# Fitting a nanobody to a helix and strand of HypA

This site on the hydrogenase maturation factor HypA posed a mixed chemical problem. A helix and a neighbouring strand presented charged side chains, small nonpolar patches and polar backbone close together, and a binder had to make up for the water it displaced from each. All structures and outcomes here were computed by prediction, and none came from an assay.

Target: MHELAIAQQLVELAGEHARRAGARRVTRLNCRIGALRRLESDLMSSAFEIARAGTACEEAELVVECVPIRARCPICAQVFAVADWNWRCPDCAVEGEPLPGGDELELISIDADNELTPGAAEHES

Starting nanobody: DVQLVESGGGLVQPGGSLRLSCAASGDDFTFDSMGWYRQAPGKQRELVATISYEGSTKYADSVKGRFTISRDNAKNTVYLQMNSLRPEDTAVYYCNAIRLGYGGVLVHYWGQGTLVTVSS

Modelled complex:
């Protein structure tokens, strides 16, 4: 899944929510994206700037919460986050068993308003 | 279109009181939550108080016992009664209203802010 396709989906969804809520401009998107999607943050930022152009999100900030992969140790039953694809239990050094989750792609909230952009009249000369 | 209009800010001496109001226009909207946030110079915006449509309230620890949030659902208006004001309450106070959209997406509306200055 390309970062651009995800950015386009988020922008479209945010715009639809703003429109239904009587708002003309989105200023922030807050998303949860699972680590299993392997999105590159630099590419995601670039994709979002492309996707937001000409939309209600044109001036919006994208805020991404990365949701970690979780595993359970079969020895001590500890639940731990899988960092840098290291599946080993921090205490037992055995491979953990995967828990559900880590594939999230969720729009959690938007910030929206109806601020009128000053037209060319304010800076005619 | 939904707009939040704040009023009631100003300059007040320590120990004084102010009442902030925030009216939401855009006649057919009901908000699941309304509230107040504040931002002092050099600090992050922080929650002050919220009130649900049903009247359930939550307060920051720093204002408990001094501030009272209320709302008038018929007027789409939220109020913040601020008593026993302290210099550390000096901030821009922002009205916030939240509507639950389809699929569980929260839509946050923000006011432009009203300045409260507590100074001798």
């Amino acid at each position: 899944m390309h970062e651009l396709a995800i950015a386009q989906q988020l922008v479209e969804l945010a715009g639809e929510h703003a429109r239904r809520a009587g708002a003309r401009r989105v200023t922030r998107l807050n998303c949860r994206i699972g680590a299993l999607r392997r999105l590159e943050s630099d590419l995601m930022s670039s994709a979002f700037e492309i996707a937001r152009a000409g939309t209600a999100c044109e001036e919006a900030e994208l805020v991404v919460e990365c949701v970690p992969i979780r595993a359970r140790c079969p020895i001590c039953a500890q639940v731990f986050a899988v960092a840098d694809w290291n599946w080993r239990c921090p205490d037992c050094a055995v491979e953990g068993e995967p828990l559900p989750g880590g594939d999230e792609l969720e729009l959690i909230s938007i910030d929206a308003d109806n601020e009128l952009t000053p037209g060319a009249a304010e800076h005619e000369s | 279109d939904v707009q939040l209009v704040e009023s009631g800010g100003g300059l007040v001496q320590p120990g004084g009181s102010l009442r902030l109001s925030c009216a939401a226009s855009g006649d057919d909207f009901t908000f699941d939550s309304m509230g107040w946030y504040r931002q002092a110079p050099g600090k992050q915006r922080e929650l002050v108080a919220t009130i649900s449509y049903e009247g359930s309230t939550k307060y920051a620890d720093s204002v408990k016992g001094r501030f009272t949030i209320s709302r008038d659902n018929a007027k789409n208006t939220v109020y913040l009664q601020m008593n026993s004001l302290r210099p550390e309450d000096t901030a821009v106070y922002y009205c916030n209203a939240i509507r639950l959209g389809y699929g569980g997406v929260l839509v946050h509306y923000w006011g432009q802010g009203t300045l409260v200055t507590v100074s001798s």

Numbering runs sequentially along each chain, not by an antibody scheme. Target residues carry the label HypA, and the rest are the nanobody's. Each variant was built on and compared with the best design so far, called the template.

## CDR3 along the helix and strand

Predicted affinity for the first variant, R99->Y with Y102->P in CDR3, stayed about the same. Y99 rested against HypA A21, which arginine had only grazed, while P102 kept tyrosine's contact with HypA R20 and added HypA H17. A flat result could have hidden opposing effects. Neither swap was kept.

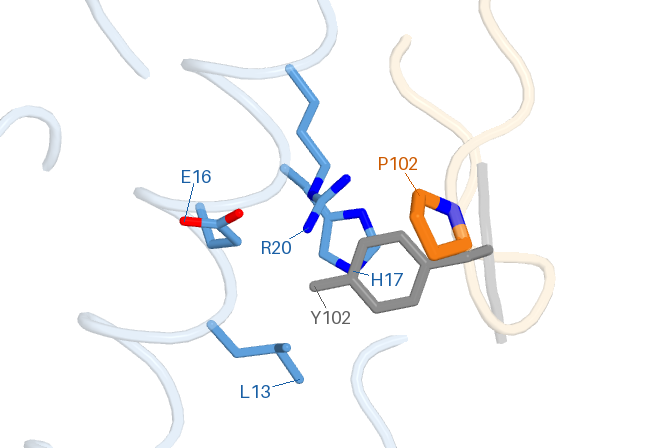
Y102->P beside HypA L13, E16, H17 and R20, with the old side chain gray, the new one orange and target residues blue. These views use one predicted model apiece and draw its polar contacts as dashes; a bond that most other predictions lack is treated as absent in the text.

In silico, V105->L with V107->L lowered affinity sharply. In the template, V105 sat against HypA H17, L107 and S109, and V107 against HypA A21 and I110, so both bridged helix and strand. The variant could not be placed reliably. Leucine is longer and less strand-favoring than valine, and either difference may have mattered.

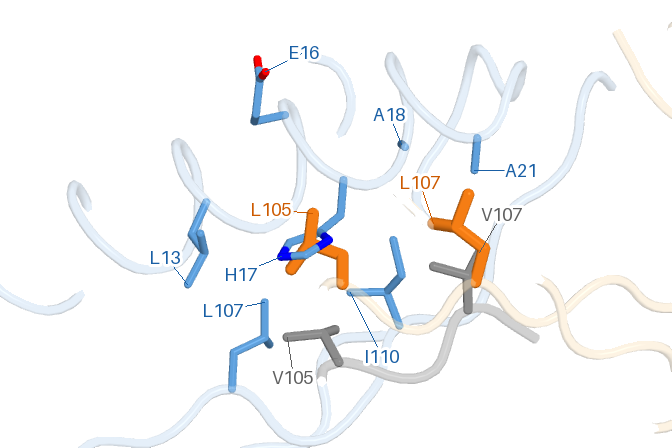
V105->L and V107->L laid onto the template's pose, near HypA H17, A21, L107 and I110.

The computed binding outcome for Y102->P alone, relative to the template, was a loss. Tyrosine had leaned on HypA R20, and the proline variant gave no trustworthy arrangement. This suggested that R99->Y had offset a cost in the first variant.

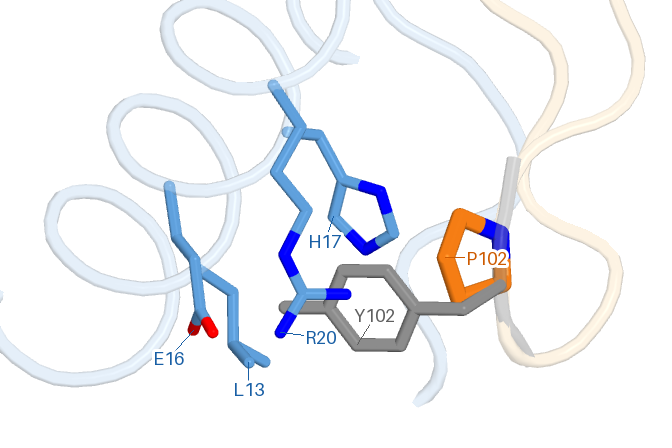
Y102->P with HypA L13, E16, H17 and R20.

F29->Y in CDR1 with V105->A sent predicted binding far down. F29 had covered HypA A21 and G22 at the helix's end. Alanine would have filled less of the space between helix and strand, and tyrosine added a hydroxyl, but with no dependable model neither swap could be singled out.

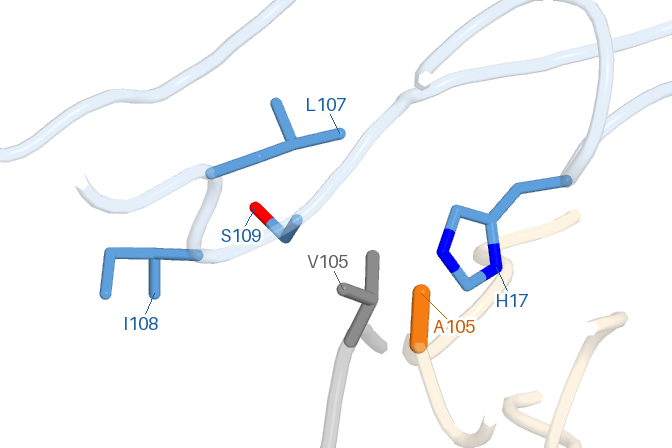
V105->A laid onto the template's pose, beside HypA H17, L107, I108 and S109.

## CDR3 around the target's histidine

Next came I98->V with G101->S, and predicted affinity improved. Glycine had only brushed HypA H17, whereas serine lay against it and formed a hydrogen bond. Position 98 made no lasting target contact either way, so serine was the likelier contributor, though it was not tested alone. Both swaps entered the template.

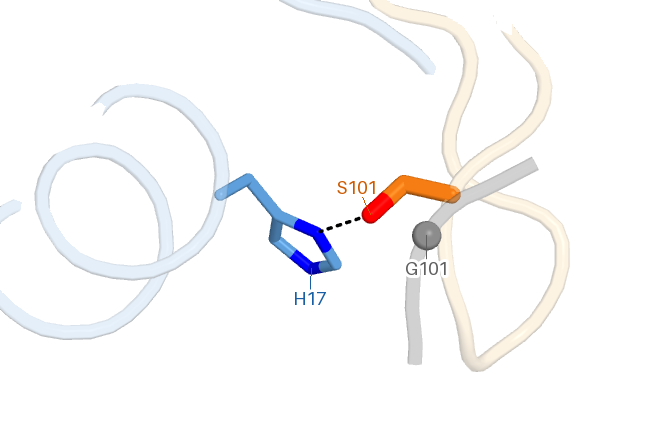
G101->S next to HypA H17.

Introduced together, R99->E, S101->G, Y102->F and Y109->R were about neutral for modelled binding. The hydrogen bond to HypA H17 disappeared, as did V107's contact with HypA A21. Meanwhile E99 met HypA A21, F102 reached HypA L13, and R109 touched HypA A23 while preserving a bond to the HypA A21 backbone. Gains and losses may have cancelled, and the template stood.

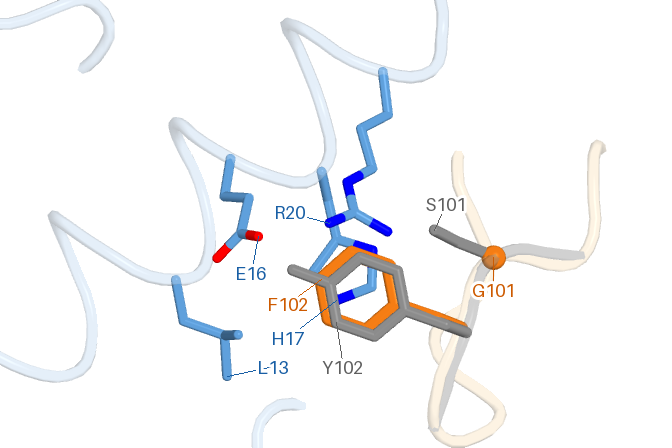
Y102->F and S101->G among HypA L13, E16, H17 and R20.

Predicted affinity for the variant carrying Y102->N, L106->H, V107->G and Y109->E fell steeply. No reliable complex emerged. Glycine removed the side chain that had met HypA A21 and I110, and probably loosened the stretch pairing with the target strand, although the other swaps could also have contributed.

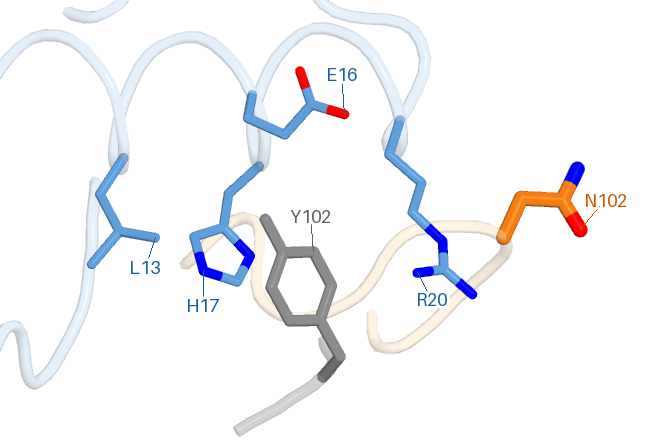
Y102->N laid onto the template's pose, near HypA L13, E16, H17 and R20.

In silico, G104->S left affinity essentially unchanged and was not kept. Both residues merely skimmed HypA I108, so the added hydroxyl apparently found little to do.

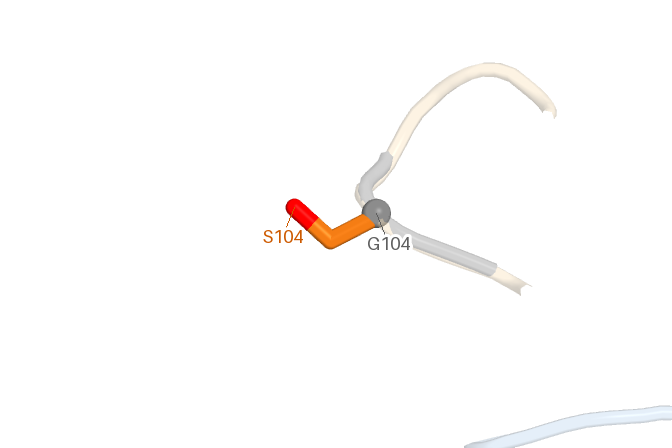
G104->S, with no target residue close enough to be drawn.

## The strand edge and the end of the helix

The predicted outcome for F29->Y, Y102->V, V107->I and H108->Q was a large loss. H108 had paired its backbone with HypA I110 and A112 and lain against HypA D111. The variant's placement was too uncertain to reveal a cause, but this was another failure involving V107, consistent with a tight fit there.

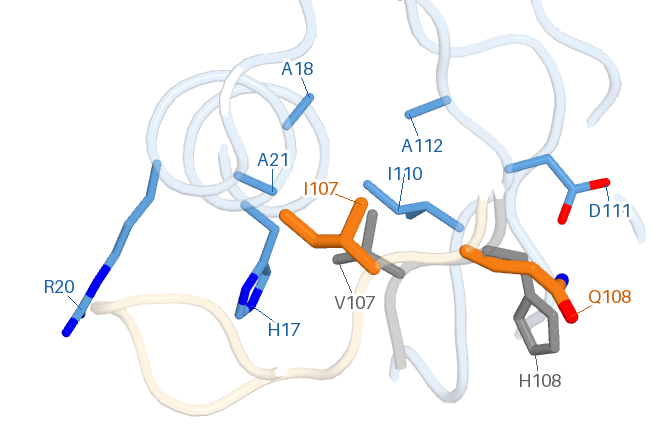
H108->Q and V107->I laid onto the template's pose, near HypA H17, A21, I110, D111 and A112.

R99->Y by itself moved predicted binding up. Arginine had hardly reached HypA R20 and A21, while tyrosine settled on that alanine. Nearby, V107 gained contact with HypA H17, and Y109 met HypA A21 and hydrogen-bonded to the HypA A23 backbone. The ring plausibly covered the nonpolar patch better, and removing a positive charge near HypA R20 may have helped. Y99 joined the template.

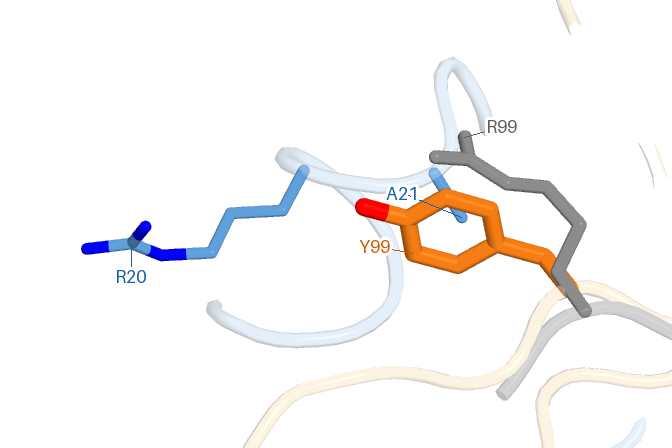
R99->Y beside HypA R20 and A21.

With F29->I and T30->I in CDR1, predicted affinity was roughly maintained. I29 covered HypA A21 as phenylalanine had, and position 30 still lacked a steady contact. An aromatic ring therefore seemed dispensable at 29. The template did not change.

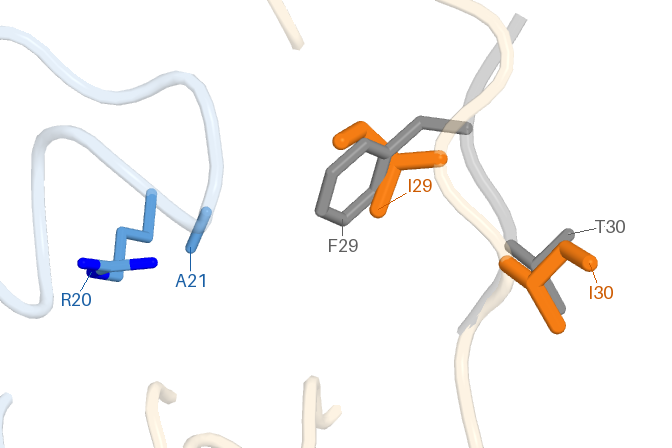
F29->I and T30->I with HypA R20 and A21.

Introduced into CDR3, G104->V with L106->P was close to neutral for computed binding and was not adopted. L106 had paired with the backbone of HypA I108 and I110. Proline, which lacks an amide hydrogen, lost the bond to HypA I108 but kept the other and touched HypA S109. V104 made no stable contact. New packing, including Y99 against HypA R20, may have compensated.

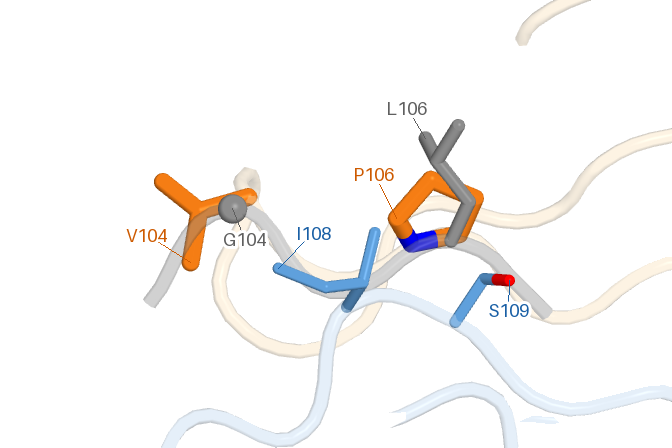
L106->P and G104->V beside HypA I108 and S109.

Predicted affinity for S101->V, Y102->R, V105->A and L106->F together dropped heavily, and no credible binding geometry remained. The swaps removed the serine bonded to HypA H17, put a positive charge near HypA R20 and shortened the valine touching HypA H17 and L107. Any of these could have hurt.

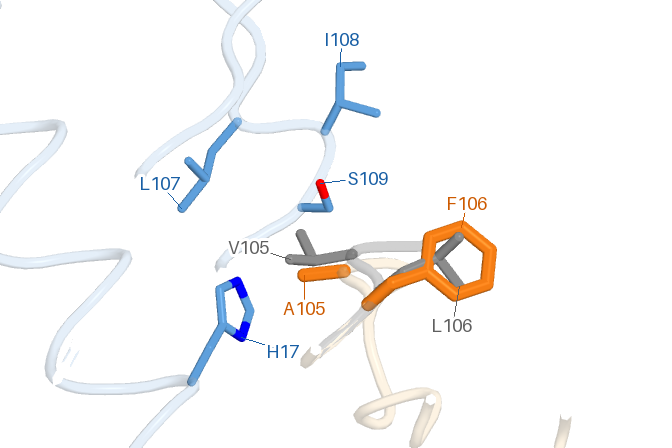
L106->F and V105->A laid onto the template's pose, near HypA H17, L107, I108 and S109.

## The helix face and its adjoining loop

In silico, Y102->D with L106->Y lowered affinity greatly. Y102 had hydrogen-bonded to HypA E16 and spread across HypA E16, H17 and R20, whereas the short aspartate scarcely reached the helix. Y106 preserved the backbone pairing, which pointed toward position 102 without proving it responsible.

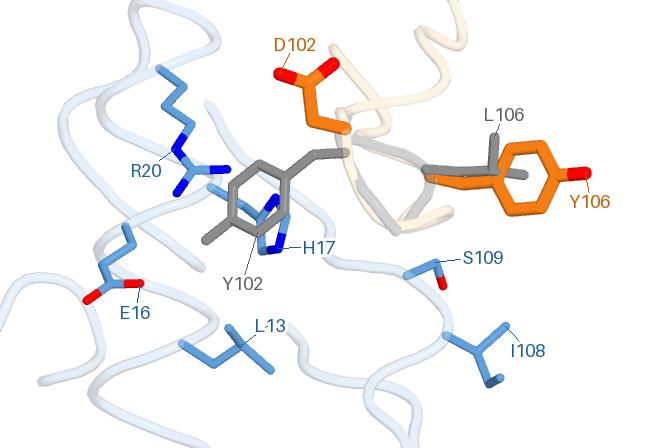
L106->Y and Y102->D with HypA E16, H17, R20, I108 and S109.

The modelled binding outcome for F29->L was a loss. Leucine still touched HypA A21, although V107 lost its contact with HypA H17. The contacts did not clearly explain why leucine fared worse than the earlier variant with isoleucine.

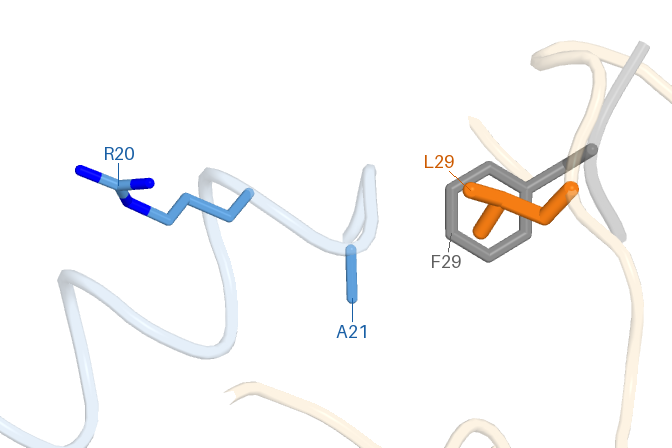
F29->L near HypA R20 and A21.

Y102->E took predicted binding down from the template. Glutamate formed a salt bridge with HypA R20 but gave up tyrosine's broad packing and its hydrogen bond to HypA E16. The ion pair probably repaid too little, especially with the acidic HypA E16 nearby.

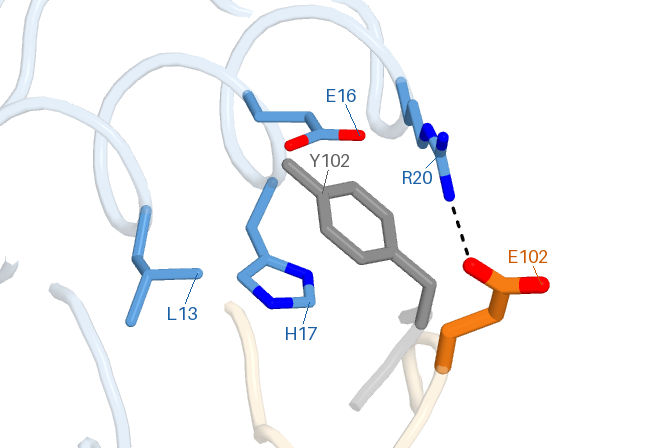
Y102->E among HypA L13, E16, H17 and R20.

Then came F29->I, Y102->P, L106->I and Y109->M, and predicted affinity improved. I29 stayed on HypA A21, and I106 kept the strand pairing while adding contact with HypA S109. P102 touched only HypA R20. M109 gave up tyrosine's hydrogen bonds but still lay against HypA A21, A23 and A112. Elsewhere, Y99 reached HypA R20, framework V2 met HypA G22, and framework W110 gained a backbone bond to HypA A112. Extended strand pairing may have outweighed the lost bonds, but no single swap could be credited, particularly as proline alone had hurt an earlier template. All four were kept.

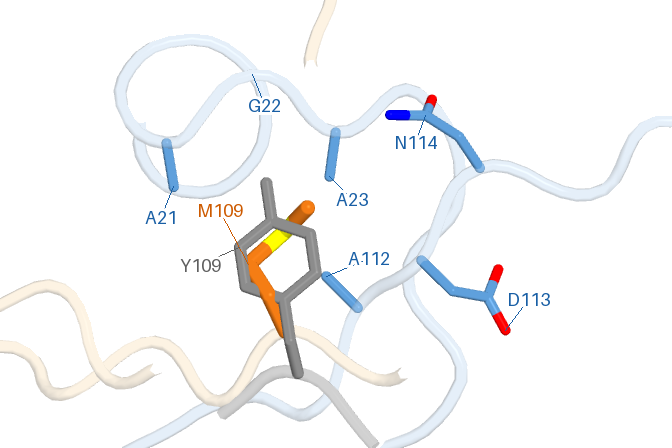
Y109->M beside HypA A21, G22, A23, A112, D113 and N114.

## The whole interface

That variant was the best overall, with predicted binding far better than the start. It carried F29->I, I98->V, R99->Y, G101->S, Y102->P, L106->I and Y109->M.

Final nanobody: DVQLVESGGGLVQPGGSLRLSCAASGDDITFDSMGWYRQAPGKQRELVATISYEGSTKYADSVKGRFTISRDNAKNTVYLQMNSLRPEDTAVYYCNAVYLSPGGVIVHMWGQGTLVTVSS

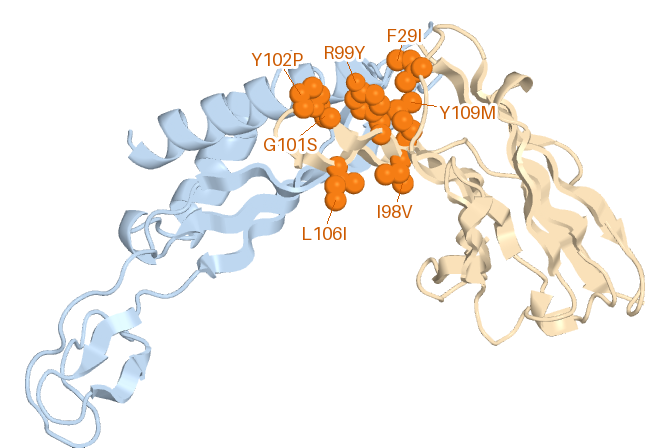
The final complex, with HypA pale blue, the nanobody pale orange and side chains that differ from the start as orange spheres.

The predictions favored a binder whose backbone at 106, 108 and 110 paired with the strand at HypA I108, I110 and A112, with valines at 105 and 107 fitted between strand and helix. Around HypA A21 they favored tyrosine at 99, isoleucine or phenylalanine at 29, and a sizeable side chain such as methionine or tyrosine at 109. A small hydrogen-bonding residue, serine, appeared to suit 101 opposite HypA H17, while framework D1 supplied a salt bridge to HypA R24.

Position 102 depended on context, with an aromatic ring serving well and proline acceptable only alongside other swaps. The predictions argued against acids at 102, leucine at 29 and, above all, resizing V105 or V107. Every variant that altered either valine was predicted to bind far worse, although none of those swaps was tested alone.